# Fitting a minibinder to a C4-type zinc ribbon domain-containing protein

An arginine stood out among the largely nonpolar side chains at this helical site, placing a positive charge beside a patch of leucines, alanines and prolines. The target was a C4-type zinc ribbon domain-containing protein from unclassified Verrucomicrobiota, and the sequence may be just one domain of it. The structures and binding effects described here were computed, so they are plausible estimates and not measurements.

Target: MSTIVNDLFALQQILARGDSAPAAKMALIQPLRERVPPAILAHFLRSLACGRRGVSLVRHGVCSECHIRVARATIHSLARPTDLHLCESCGAFLMLAPEEMPEAVPAPTPLAPAGPRRRGRPATLVVA

Starting binder: SEGERRRRIARVRGIAEDMIEAMDRVAEMARRGADVEELKLLAMLLAMTFEDVVAEFREENRDLAEEFERKFDEFMREN

Here is the predicted structure of the unmutated complex.
């Protein structure tokens, strides 16, 4: 199944970068543009033209663009991003933040960061 | 199929209205002094995207377009 909202989020990040020439941005955008249905992309681009984000991350049950709480049924559906959801308040496409995914595997925390894991550290150091 | 045709016409109107609104937003960005290169990129993306929306609609309605062409040719033969 398509991860259209992830493609839109990638587009948003590319368009927000200030360190790339427009031609370089277009080359990165083209494959993403081809994967997103045109009507959906049109809505996304209109939001950007209004100075709004096209995709809003949901954290702690709240839309990060407008700060309005998102219905719990919608949040449940976002964990399975097979359908698109719009924020009822601001119209941004909703995407559950990766750290909010119920089955997300936490990024491996380096168990022994190079600096602090020098031999002199006792096994009783409790900090993960 | 009359309900389906009405939904298709409503969709075309919606597409046109969305395009006009998007163009108005881009013009407003220009008046507010947006960066010219970013404005060009956004305007180009909007134009290309609406062209794709129209093309997709045309393809989905090819049967209607072919029927229209057939009836037009028939009319021309009879007159």

The 79-residue binder met the site with two helices. Helix 1 lay against the target's Arg46, Ala49 and Cys50, while helix 2 covered a stretch from the target's Leu15 to Ala49, including Arg33. Each step made one mutation in the current lead, initially the starting binder, and was judged against it.

## 1. D52N

The binder's Asp52, on helix 2, formed a salt bridge with the target's Arg33 and rested against Pro38. Replacing it with asparagine brought a large predicted loss, and the complex could no longer be modelled with confidence. Asparagine has nearly the shape of aspartate but no charge, which suggested that the charge mattered.

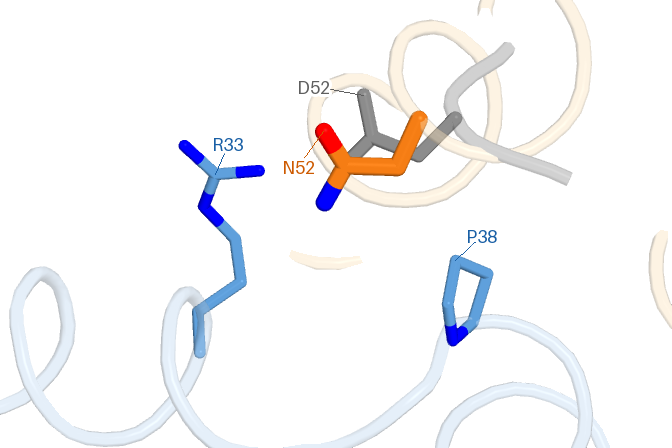
D52N beside the target's Arg33 and Pro38, with the old side chain gray, the new one orange and target residues blue. Only one of the repeated predictions is pictured each time, with dashes for its possible hydrogen bonds; only those that persist from model to model count as bonds in the text.

## 2. D52L

Leucine was tried in place of the same Arg33-paired aspartate. This variant scored far below the starting binder and had no reliable placement on the target. Any nonpolar contact leucine could offer Pro38 apparently did not make up for the salt bridge.

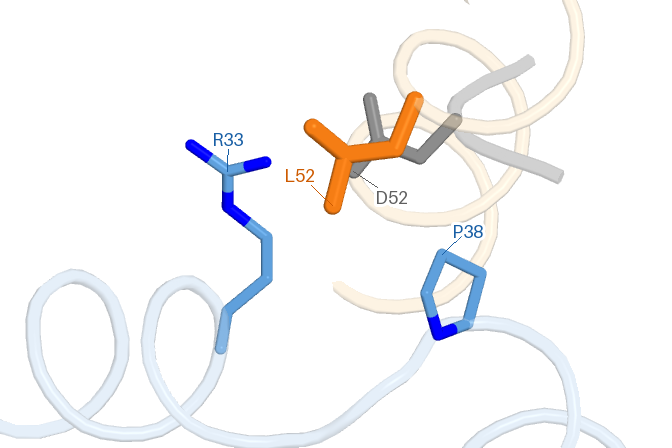
D52L with the target's Arg33 and Pro38.

## 3. M29R

The binder's Met29, on helix 1, lay against the target's Ala49. With arginine there, the modelled interface improved, and M29R became the current lead. Arg29 hydrogen-bonded to the backbone of the target's Leu48 and Ala49. These sit near the end of a helix, where carbonyl oxygens often lack partners, so a long, positively charged donor probably suited the spot better than methionine.

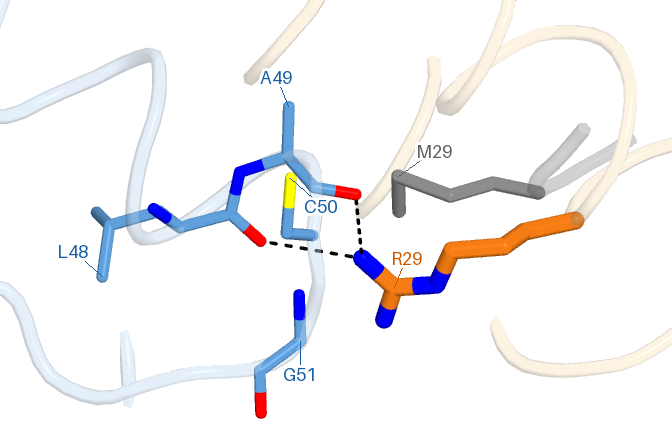
M29R with the target's Leu48, Ala49, Cys50 and Gly51.

## 4. E37L

Glu37, on the binder's helix 2, only grazed the target's Pro22. Mutating it to leucine gave a predicted loss. Leu37 made equally little contact with Pro22, and the binder's Leu42 lost touch with the target's Leu45. The mutation probably left a nonpolar side chain exposed without adding useful packing.

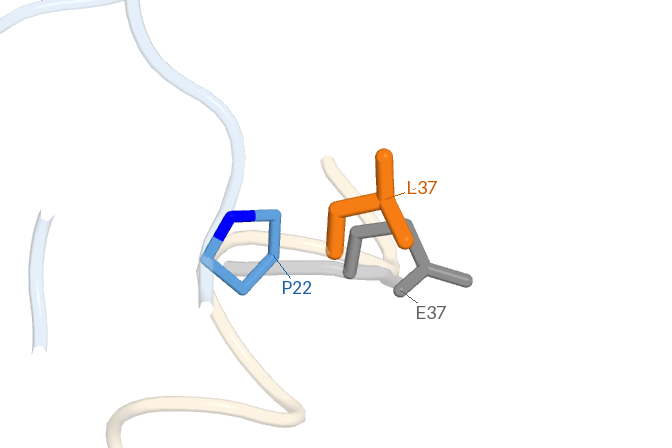
E37L near the target's Pro22.

## 5. L45A

The binder's Leu45, on helix 2, nestled among the target's Leu15, Met26, Ile29 and Leu45. When it was cut back to alanine, the modelled interface deteriorated. Ala45 reached only the target's Leu45. The binder's Leu41 and Met48 picked up Met26, but Leu41 lost Leu15 and Leu42 lost the target's Leu45. A methyl group was likely too small to fill this hydrophobic patch.

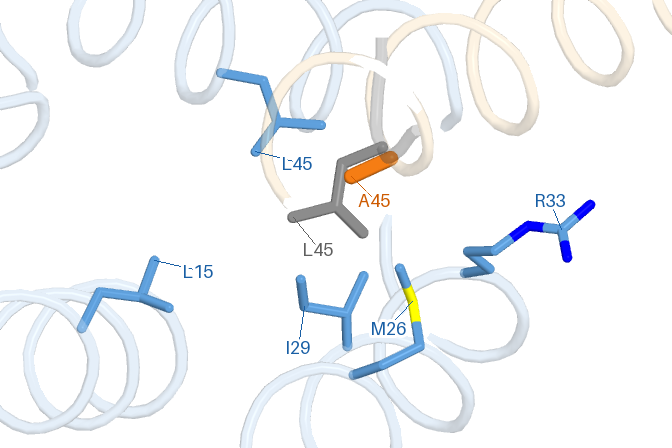
L45A amid the target's Leu15, Met26, Ile29, Arg33 and Leu45.

## 6. L42F

Leu42, on the binder's helix 2, touched the target's Leu45, Leu48 and Ala49. Phenylalanine in its place scored below the current lead. The ring kept those partners and the binder's Leu41 gained Met26, but Val26 lost the target's Ala49 and Arg29 lost its hydrogen bond to Leu48. The extra bulk may have nudged helix 1 away from the target.

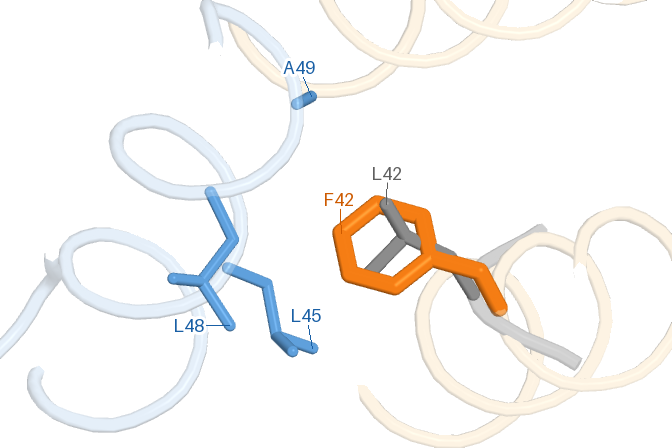
L42F against the target's Leu45, Leu48 and Ala49.

## 7. R29N

The binder's Arg29, hydrogen-bonded to the backbone of the target's Leu48 and Ala49, was changed to asparagine. The result was a predicted loss. Asn29 merely brushed Ala49, while the binder's Val26 and Leu42 lost the target's Ala49 and Leu45, respectively. Asparagine can donate hydrogen bonds, but it is neutral and was probably too short to reach that backbone.

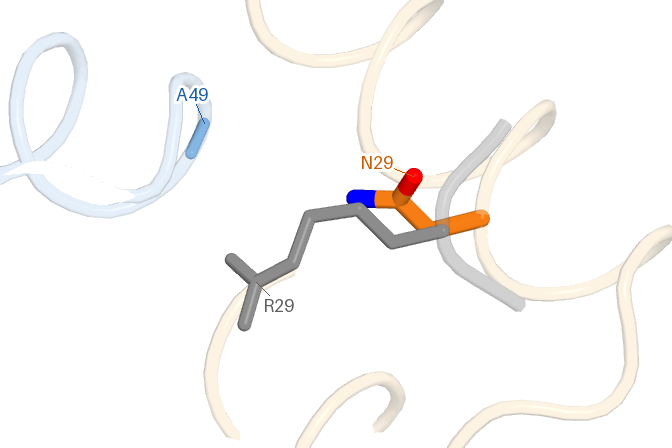
R29N near the target's Ala49, with the old binder laid onto the new pose.

## 8. T49F

Thr49, on the binder's helix 2, sat among the target's Pro38, Leu41, Ala42 and Leu45. Substituting phenylalanine produced a large predicted gain, making M29R+T49F the current lead.

Phe49 touched the same residues, and its nonpolar ring presumably suited them better than a side chain bearing a hydroxyl. The binder's Met19 also gained the target's Leu45 and Arg46, and Arg29 reached Cys50. Meanwhile its Ala22, Leu42 and Leu45 lost the target's Arg46, Leu45 and Met26, respectively.

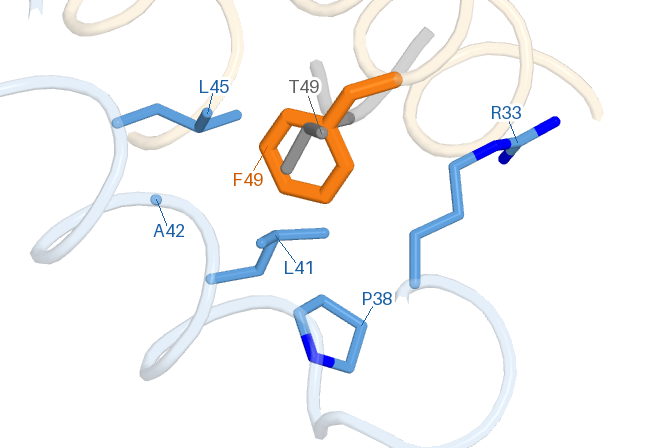
T49F among the target's Arg33, Pro38, Leu41, Ala42 and Leu45.

## 9. R25Q

The binder's Arg25, on helix 1, lay across the target's Ala49 and Cys50. With glutamine instead, the design scored far below the current lead. Gln25 kept Ala49 but no longer touched Cys50. Reach may have mattered, as may charge, since the end of this target helix should favor a nearby positive group.

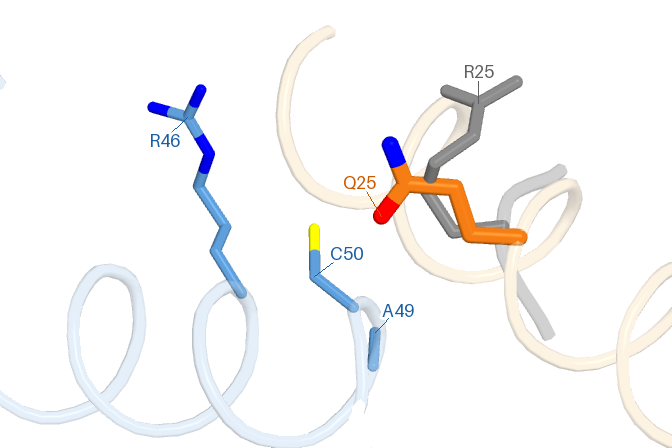
R25Q with the target's Arg46, Ala49 and Cys50.

## 10. L42M

The binder's Leu42, now contacting the target's Leu48 and Ala49, was exchanged for methionine. The modelled interface deteriorated sharply, leaving no dependable pose and so no contacts to explain the drop. Together with L42F, this suggested that the position needed leucine's branched shape as well as its hydrophobicity.

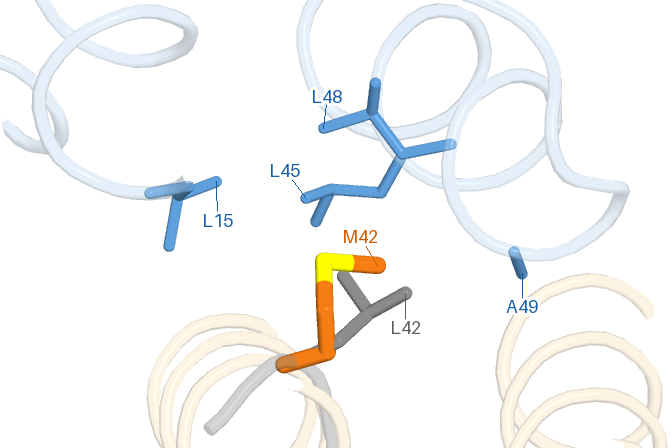
L42M with the target's Leu15, Leu45, Leu48 and Ala49.

## 11. R29L

By this point the binder's Arg29 touched the target's Cys50 and Gly51, besides bonding to the backbone of Leu48 and Ala49. Leucine here caused a large predicted loss, and the binder's placement became uncertain. Like the original methionine, leucine has no side-chain donor for that backbone, which probably contributed.

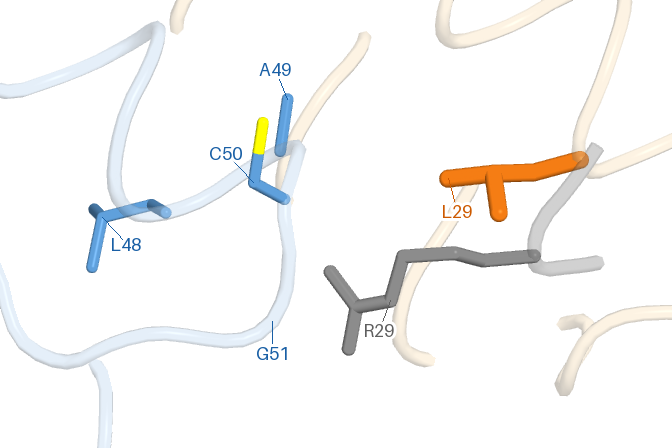
R29L with the target's Leu48, Ala49, Cys50 and Gly51.

## 12. F49S

Serine replaced the binder's Phe49, which was packed against the target's Pro38, Leu41, Ala42 and Leu45. The variant scored far below the current lead. Ser49 retained only Ala42, and the binder's Met19 lost the target's Ala42, Leu45 and Arg46. New contacts from the binder's Leu45 to Met26, and from Asp52 and Val53 to Pro38, did not compensate. Serine was likely too small and polar for this pocket.

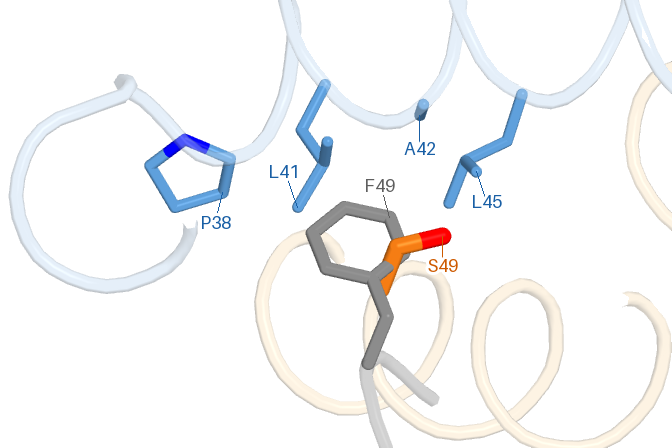
F49S among the target's Pro38, Leu41, Ala42 and Leu45.

## 13. R29S

The binder's Arg29, spanning the target's Leu48 through Gly51, was next changed to serine. A large predicted loss followed, with no trustworthy model of the complex. As with asparagine, being polar seemed insufficient without arginine's length and charge.

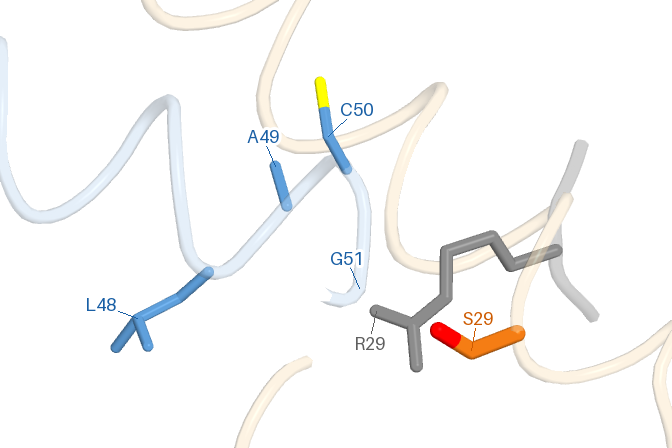
R29S with the target's Leu48, Ala49, Cys50 and Gly51, the variant laid onto the earlier design's pose.

## 14. D52Q

The binder's Asp52, still salt-bridged to the target's Arg33, was mutated to glutamine. The modelled interface deteriorated severely, and the binder could not be confidently positioned. Asparagine, leucine and glutamine all removed the negative charge, the simplest explanation for their shared outcome.

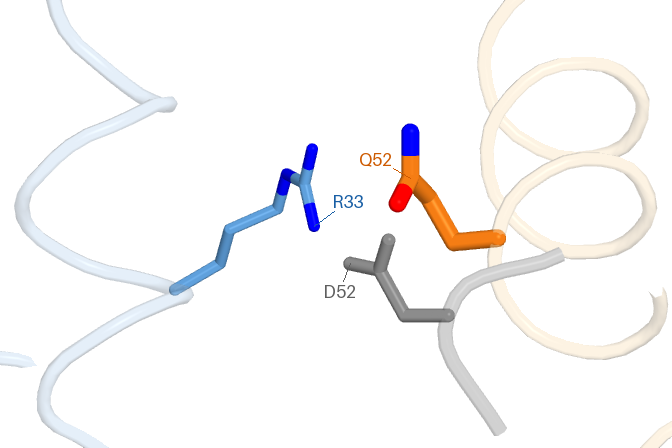
D52Q near the target's Arg33, the variant laid onto the earlier design's pose.

## 15. F49V

Valine was placed at the binder's position 49, where phenylalanine contacted the target's Pro38, Leu41, Ala42 and Leu45. It scored above the current lead and took over, giving M29R+T49V relative to the start.

Val49 kept all of those partners. The binder's Ile15 gained the target's Ala39, its Leu45 regained Met26, and Asp52 regained Pro38, although Met19 lost the target's Leu45 and Arg46, and Arg29 lost Cys50. Valine is essentially threonine with a methyl in place of the hydroxyl. The series therefore suggested that the pocket favored nonpolar character and did not need a ring's bulk.

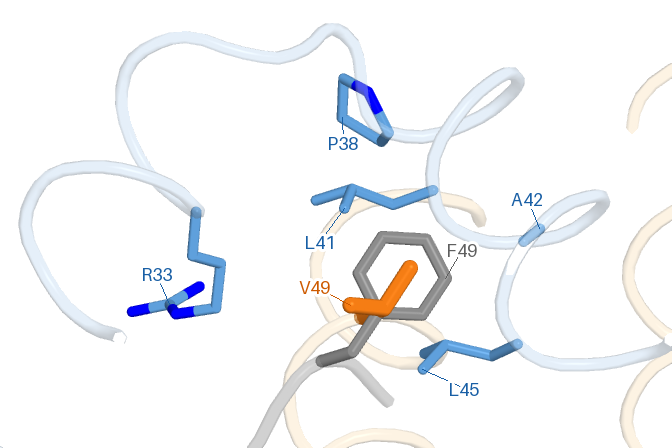
F49V among the target's Arg33, Pro38, Leu41, Ala42 and Leu45.

## 16. M48L

Met48, on the binder's helix 2, lay against the target's Met26 and Arg33. Changing it to leucine left the prediction about level, and the current lead was kept. Leu48 held Arg33 but not Met26, so that contact seemed dispensable here.

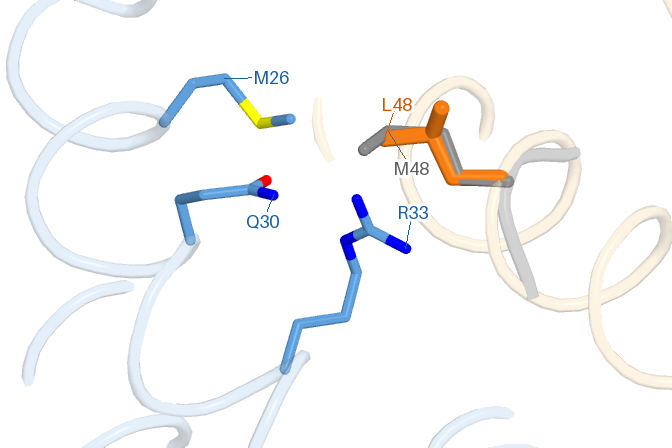
M48L with the target's Met26, Gln30 and Arg33.

## 17. R25K

Lysine was substituted for the binder's Arg25, which rested on the target's Ala49 and Cys50. The variant scored about even with the current lead and was not adopted. Lys25 preserved both contacts, consistent with a preference for a long, positively charged side chain.

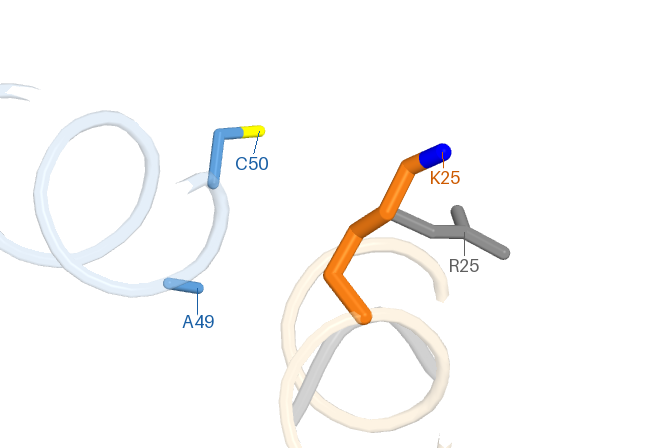
R25K against the target's Ala49 and Cys50.

## 18. L41I

The binder's Leu41, on helix 2, touched the target's Leu15, Lys25 and Met26. Isoleucine brought neither a clear predicted gain nor a loss, so leucine stayed. Ile41 traded those partners for Pro22, suggesting that this edge of the interface tolerated more than one packing arrangement.

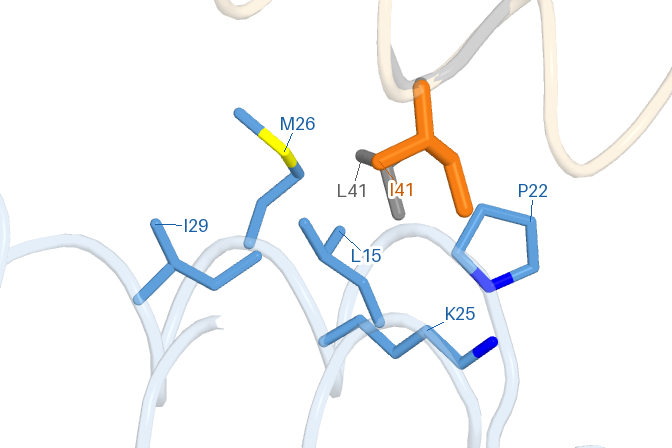
L41I with the target's Leu15, Pro22, Lys25, Met26 and Ile29.

## 19. R25H

Histidine replaced the binder's Arg25 against the target's Ala49 and Cys50. The predicted loss was large. His25 still touched both residues, so the contacts did not explain it. Histidine, like glutamine, is mostly uncharged at neutral pH and shorter than arginine or lysine, which may account for the pattern.

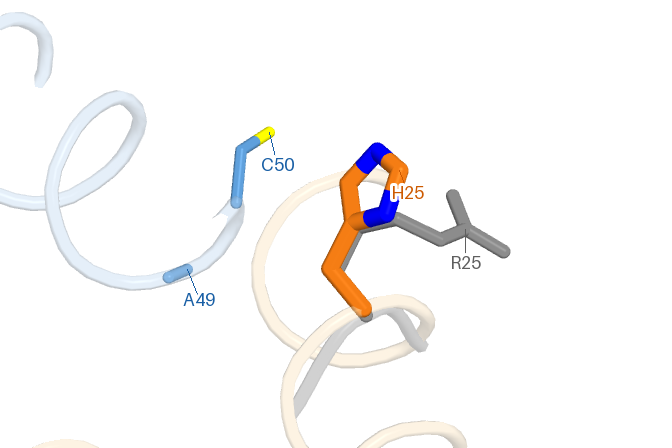
R25H against the target's Ala49 and Cys50.

## What the target wanted from a binder

The best design was M29R+T49V, from step 15. It scored far above the starting binder and had a confidently modelled interface.

Final binder: SEGERRRRIARVRGIAEDMIEAMDRVAERARRGADVEELKLLAMLLAMVFEDVVAEFREENRDLAEEFERKFDEFMREN

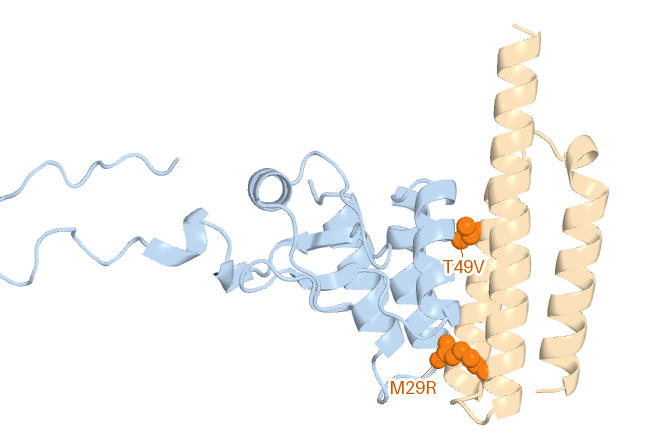
The whole final complex, with the target pale blue, the binder pale orange and the side chains that differ from the start as orange spheres.

The predictions favored a nonpolar center with charged side chains at its edges. At the center, binder position 49 did best with valine, followed by phenylalanine, against the target's Pro38, Leu41, Ala42 and Leu45. Leucine was preferred at position 45, facing the target's Leu15, Met26, Ile29 and Leu45, and at position 42, facing Leu48 and Ala49.

At one edge, the models favored aspartate at position 52 opposite the target's Arg33. At the other, they favored arginine at position 29 for the backbone of the target's Leu48 and Ala49, and arginine or lysine at position 25 over Ala49 and Cys50. The binder's Asp18 also formed a salt bridge with the target's Arg46, but its contribution was never tested. Positions 41 and 48 accepted conservative nonpolar swaps.

The predictions argued against neutral side chains at binder positions 25, 29 and 52, small or polar ones at 49, alanine at 45, phenylalanine or methionine at 42, and leucine at the peripheral position 37.